Biochemist: A methionine on a helix marks the site on our target, a response regulator from Burkholderiaceae.

The target sequence is: MKVLFVDDQRDLADMMADLASGLGHETHCAYDGATALECTSREAFDIVIVDISLPDFNGEELCRLIRKGRSKKAQLIALTGHRDLSKQADLSVFDSRFLKPITVRQLRGILDRS

The starting minibinder is: SDDDDDEEDERVYEALLEEADALMEALQALMAAIFRAPPEDRPALEEVYRYYLRELRDVVRRIRRARRARQ

Structural biologist: All the structures and binding changes here are computed, with nothing measured in the lab.

Biochemist: The first step puts Y13L and L17N in the binder's first helix. Is that an improvement over the starting design?

Structural biologist: No, it's predicted to be a large step backward. Binder Y13 hydrogen-bonds to the backbone of target G22, and L17 rests against target L23 and V104. Neither replacement keeps a steady contact. A polar asparagine probably suits that greasy patch poorly, though either substitution could be responsible. The start remains the parent, the design we build on.

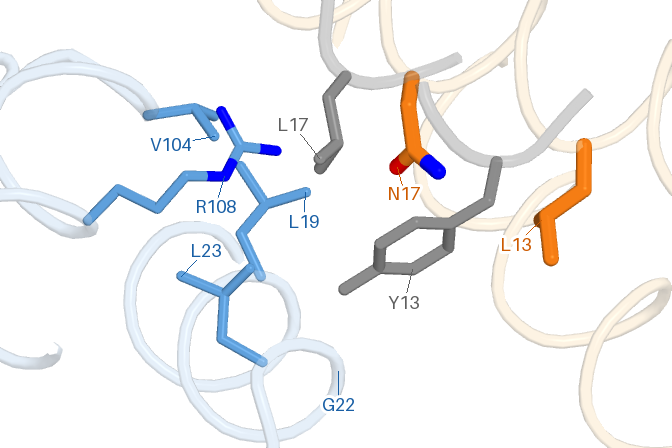
Binder L17N and Y13L near target L19, G22, L23, V104 and R108, with old side chains gray, new ones orange and target residues blue. In every panel, a dashed line is a polar contact in that particular model; a bond that most other predictions lack is treated as absent in the text.

Biochemist: True or false: Y13E with R57I, in the second helix, would outperform the parent.

Structural biologist: False, it's expected to underperform badly. Binder R57 forms a salt bridge with target D11 and leans on target M15, and isoleucine cannot supply that charge. Glutamate meanwhile replaces the ring near target G22. The variant has no reliable modelled placement, so its contacts are unknown.

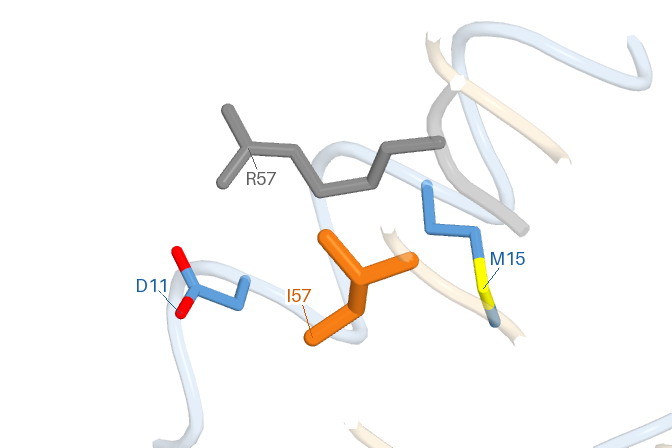
Binder R57I beside target D11 and M15.

Biochemist: Does the variant with A32P and L53Y hold the target more tightly?

Structural biologist: Seemingly not; its predicted grip loosens. Binder Y53 reaches the backbone of target L12 and lies against M15, which leucine only grazed. But position 32 leaves target H82, and binder L17 loses its hydrophobic partners. Proline may distort the first helix.

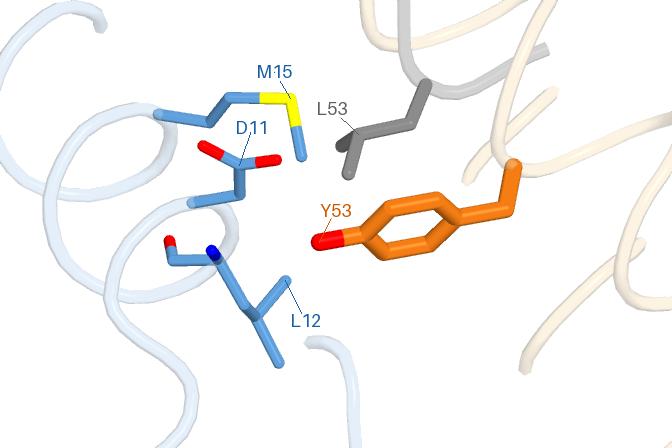
Binder L53Y beside target D11, L12 and M15.

Biochemist: Could Q28S with R64E boost binding?

Structural biologist: No, the pair is predicted to reduce it. Binder Q28, in the first helix, hydrogen-bonds to the backbone of target L99 and P101, and serine seems too short for that. In the second helix, E64 touches target G22 but gives up arginine's salt bridge to target D18, whose charge it now shares.

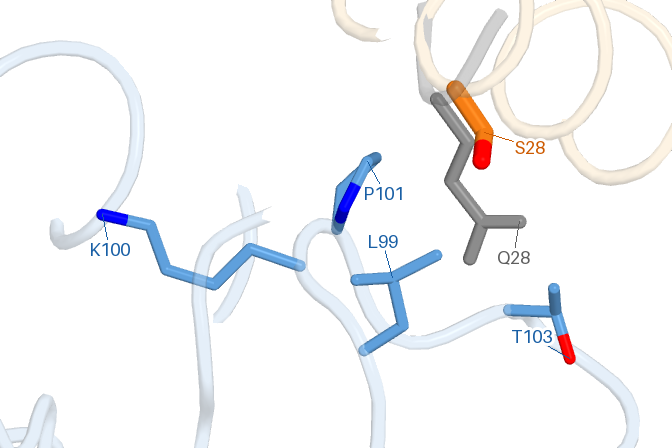
Binder Q28S near target L99, K100, P101 and T103.

Biochemist: Would a variant with D21N and M24L, both in the first helix, outcompete the parent?

Structural biologist: Yes, by the prediction it would. Binder N21 keeps the hydrogen bonds to the backbone of target V104 and R105 and adds packing against R105. Position 24 trades target M15 and L19 for P101 and V104, retaining T103. A closer fit along that stretch may explain the gain. Both substitutions enter the parent.

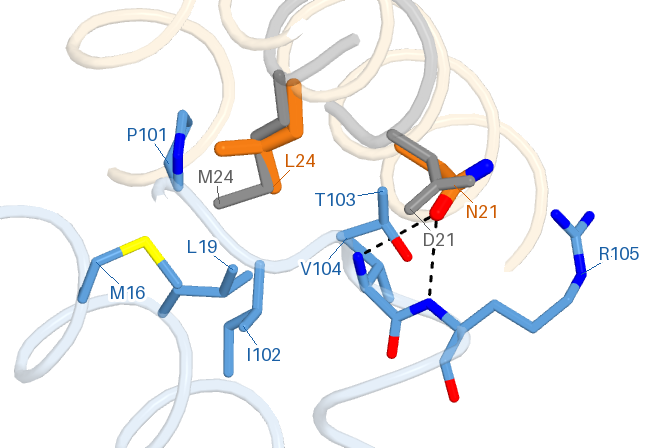
Binder M24L and D21N among target M16, L19 and P101 through R105.

Biochemist: How would you characterise the effect of M31H with A32V?

Structural biologist: Unfavourable: modelled binding suffers. Further along the first helix, H31 exchanges target P101 for G81 and a hydrogen bond to the H82 backbone, while V32 touches target H82 as alanine did. Elsewhere, contacts with target G22, L23 and G24 drop away, perhaps outweighing the new bond.

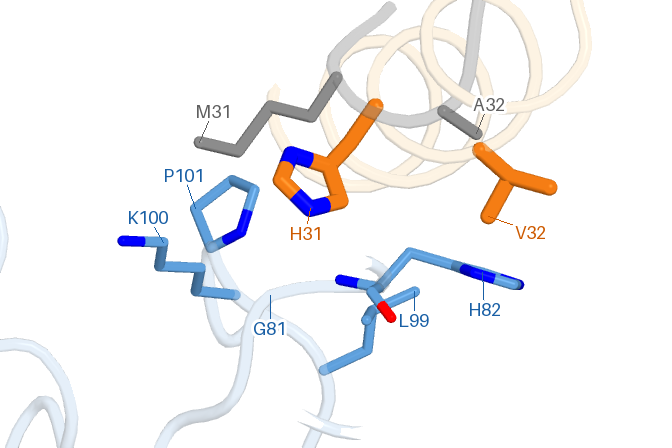
Binder M31H and A32V near target G81, H82, K100 and P101.

Biochemist: Is E18R with N21Y an improvement over the parent?

Structural biologist: No, it's predicted to be on par. Binder position 18 has no lasting contact either way. Y21 still touches target V104 but loses both backbone hydrogen bonds. The binder shifts, gaining contacts with target M16 and T103 while losing its salt bridge to R108. The changes may cancel, and the parent stays.

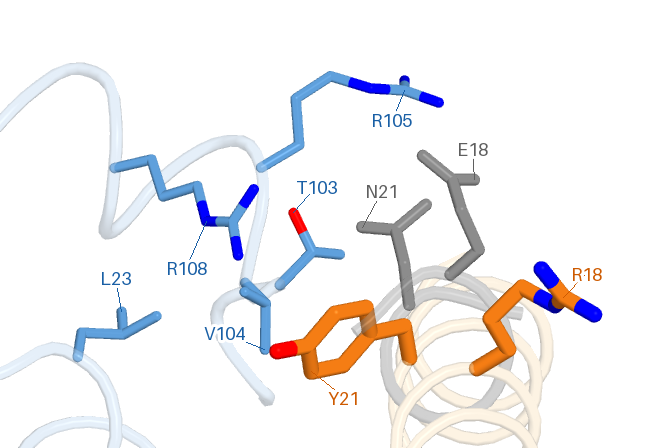
Binder N21Y and E18R with target T103, V104, R105 and R108.

Biochemist: True or false: M31Q with Y49F would bind better than the parent.

Structural biologist: False, the two are expected to tie. Q31 only brushes target K100 and P101, where methionine packed, and F49 in the second helix loses a faint touch on target L12. Those contacts appear dispensable here. Neither substitution is kept.

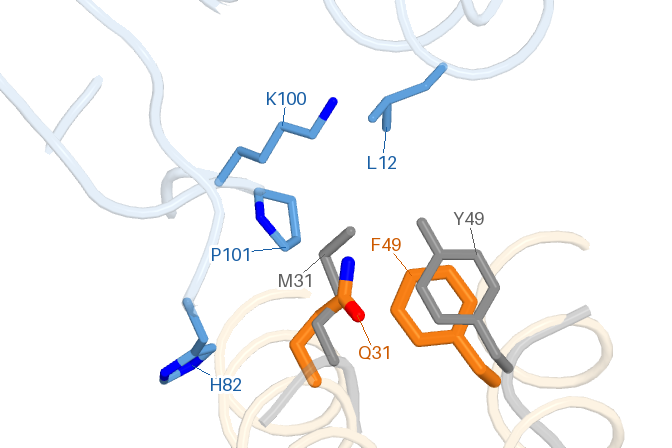
Binder M31Q and Y49F with target L12, H82, K100 and P101.

Biochemist: Do L56Y and R67H, both in the second helix, give a tighter hold?

Structural biologist: Seemingly yes, as modelled. Y56 keeps leucine's packing against target M15 and adds a hydrogen bond to its backbone. Where R67 lay across target G22 to G24, H67 concentrates on L23 and bonds to its backbone. Rings with polar groups may suit this helix by packing and bonding at once. The binder also shifts, bringing its L24 and L27 onto target M15 and its L17 onto target R108. This becomes the parent.

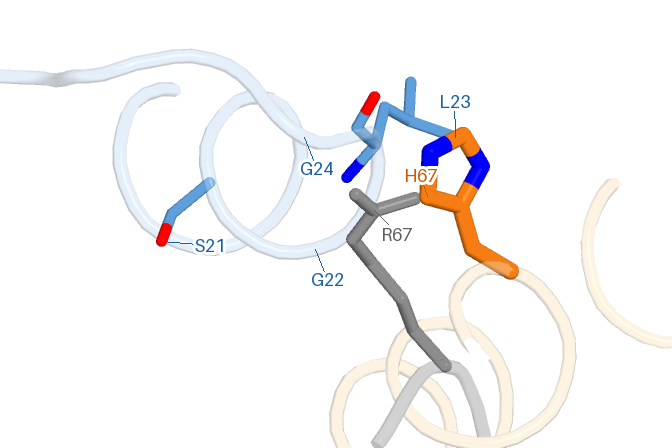
Binder R67H beside target S21, G22, L23 and G24.

Biochemist: Could F35A with R57A strengthen binding?

Structural biologist: No, computed binding falls. Neither binder residue has a steady contact in this parent, and A35 even gains a backbone hydrogen bond to target R83, so local contacts don't explain it. Binder L24 and L27 do leave target M15, which suggests an indirect effect.

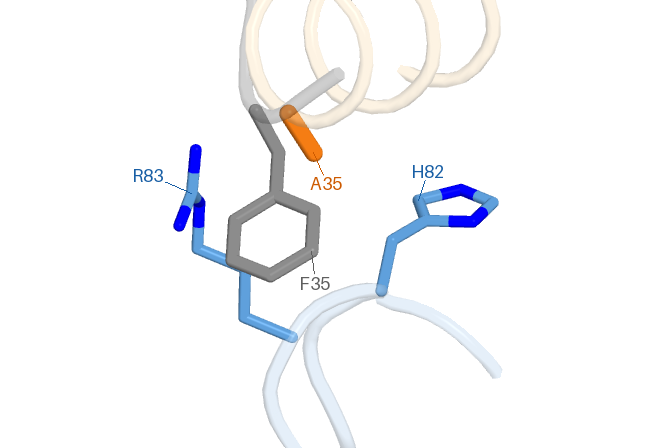
Binder F35A near target H82 and R83, with the old binder laid onto the new pose.

Biochemist: Would Q28E with R64A outcompete the parent?

Structural biologist: No, it's predicted to lose. In this parent, Q28 hydrogen-bonds to the backbone of target I102, and R64 to both the side chain and backbone of target S21. The replacements keep some packing but none of those bonds. Glutamate lacks the amide's hydrogen-bond donor and alanine lacks any polar side chain, so either could matter.

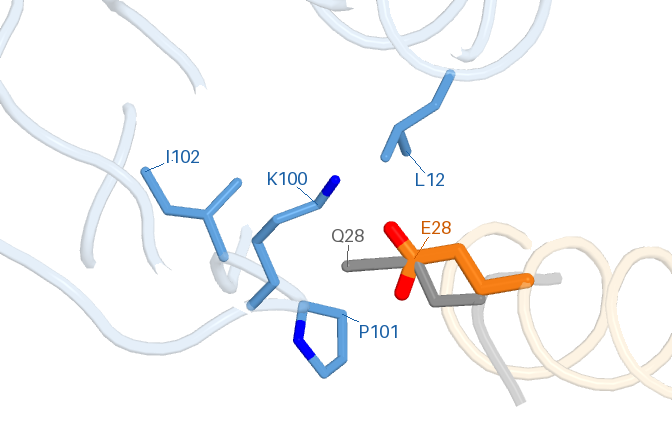
Binder Q28E among target L12, K100, P101 and I102.

Biochemist: What is the effect of N21Q with R64E?

Structural biologist: Unfavourable: predicted binding weakens. Q21 preserves the bond to the backbone of target V104 and adds contact with T103. However, E64 loses the bonds to target S21, and binder Q28 loses its bond to target I102. The same losses accompany the previous step, which suggests they count.

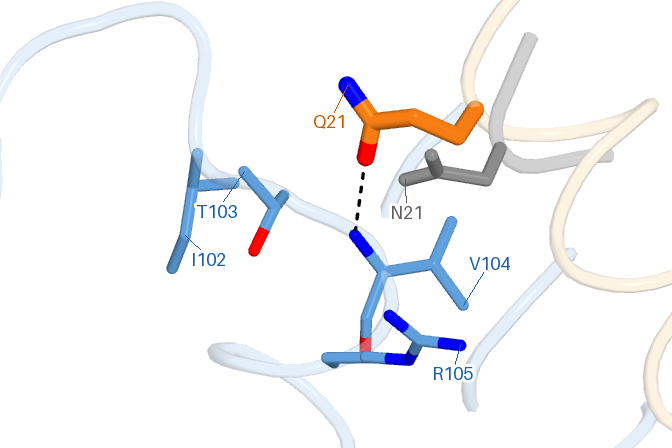
Binder N21Q beside target I102, T103, V104 and R105.

Biochemist: Is Y13W with R64I an improvement?

Structural biologist: No, it's a large predicted setback. W13 bonds to the backbone of target G22 and presses on L23, which tyrosine now only skims. But I64 cannot hydrogen-bond to target S21, binder V60 leaves target L19, and binder H67 loses its bond to target L23. The second helix seems less well seated.

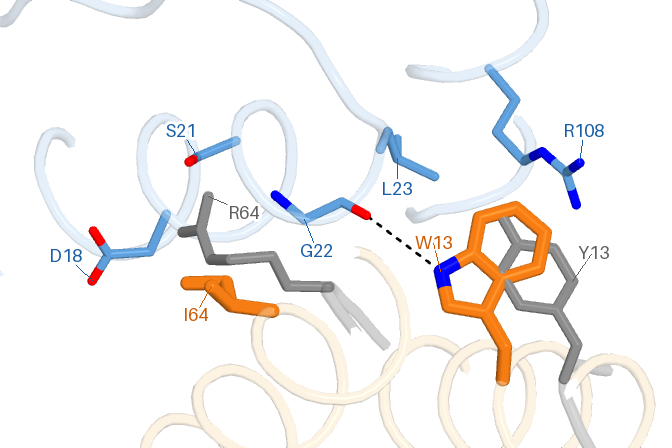
Binder R64I and Y13W with target D18, S21, G22, L23 and R108.

Biochemist: True or false: L24F with L53R would outperform the parent.

Structural biologist: False, the prediction is a tie. F24 extends from target M15 to L12, M16 and I102 through V104. R53 keeps target M15 and adds salt bridges to target D11 and D18. The contacts don't explain why this richer interface brings no gain, and the parent is unchanged.

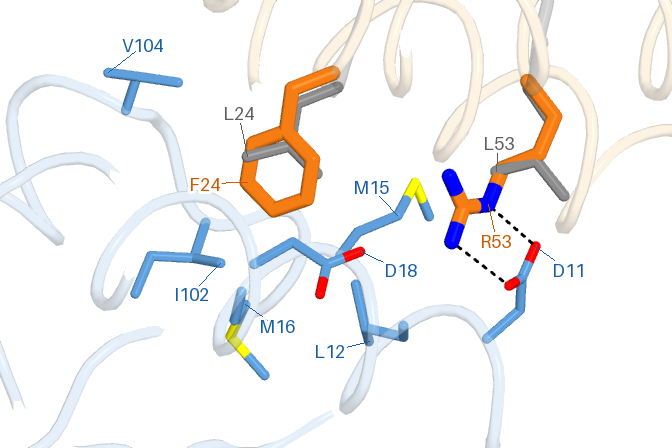
Binder L24F and L53R among target D11, L12, M15, M16, D18, I102 and V104.

Biochemist: Does the variant with D3P and E25L hold on more tightly?

Structural biologist: Seemingly yes; its computed grip tightens. In the first helix, E25 hardly reaches target T103, whereas L25 settles against target P101, a nonpolar ring well matched to leucine. Binder position 3 has no steady contact before or after. L25 is the likelier contributor, though it isn't tested alone, and both carry forward.

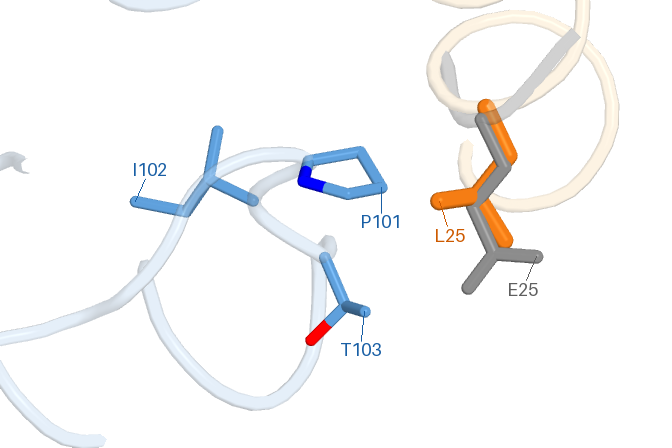
Binder E25L beside target P101, I102 and T103.

Biochemist: Could V60H with I63M, in the second helix, boost binding?

Structural biologist: No, binding is expected to drop sharply. Binder V60 fits against target D18 and L19, while histidine keeps only D18. Position 63 makes marginal contact either way. Binder R64 and H67 lose hydrogen bonds to target S21 and L23, so the bulkier histidine at 60 may be wedging the helices apart.

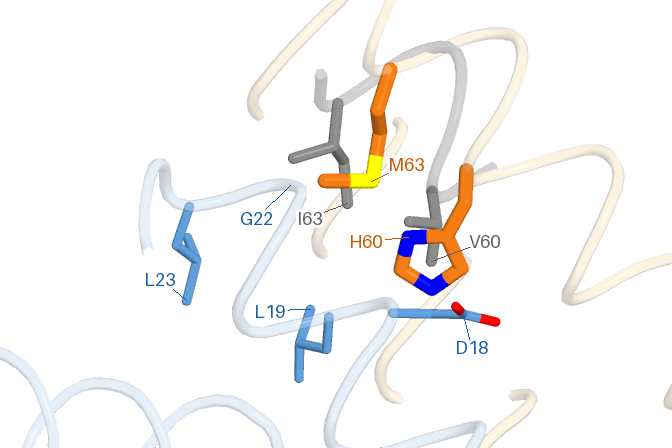
Binder V60H and I63M near target D18, L19, G22 and L23.

Biochemist: Which design comes out best overall?

Structural biologist: The one carrying D3P, D21N, M24L, E25L, L56Y and R67H. It is predicted to bind far better than the start, with a confidently modelled interface.

Its sequence is: SDPDDDEEDERVYEALLEEANALLLALQALMAAIFRAPPEDRPALEEVYRYYLREYRDVVRRIRRAHRARQ

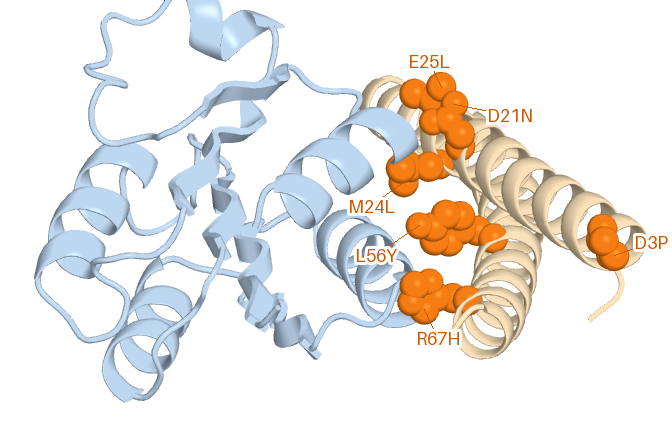
The whole final complex, with the target pale blue, the binder pale orange and side chains that differ from the start as orange spheres.

Biochemist: So what does this target want from a binder?

Structural biologist: The predictions favour hydrophobic packing around target M15 and P101, flanked by hydrogen bonds, mostly to the target's backbone. On the binder's first helix, that means leucines at 24 and 27 for target M15, at 25 for target P101 and at 17 for target R108. Amides at binder 21 and 28 reach the backbone of target V104 and I102.

On the second helix, they favour tyrosine at 56 against target M15, a compact valine at 60 against target L19, a long donor such as arginine at 64 for target S21, and histidine at 67 for target L23.

The substitutions come in pairs, so individual roles are inferences. Still, every variant replacing binder Y13, Q28, A32, R57 or R64 fares worse in the predictions, even where contacts offer little explanation. The predictions also discourage asparagine at 17 and histidine at 60, and extra salt bridges or larger rings do not necessarily improve modelled binding.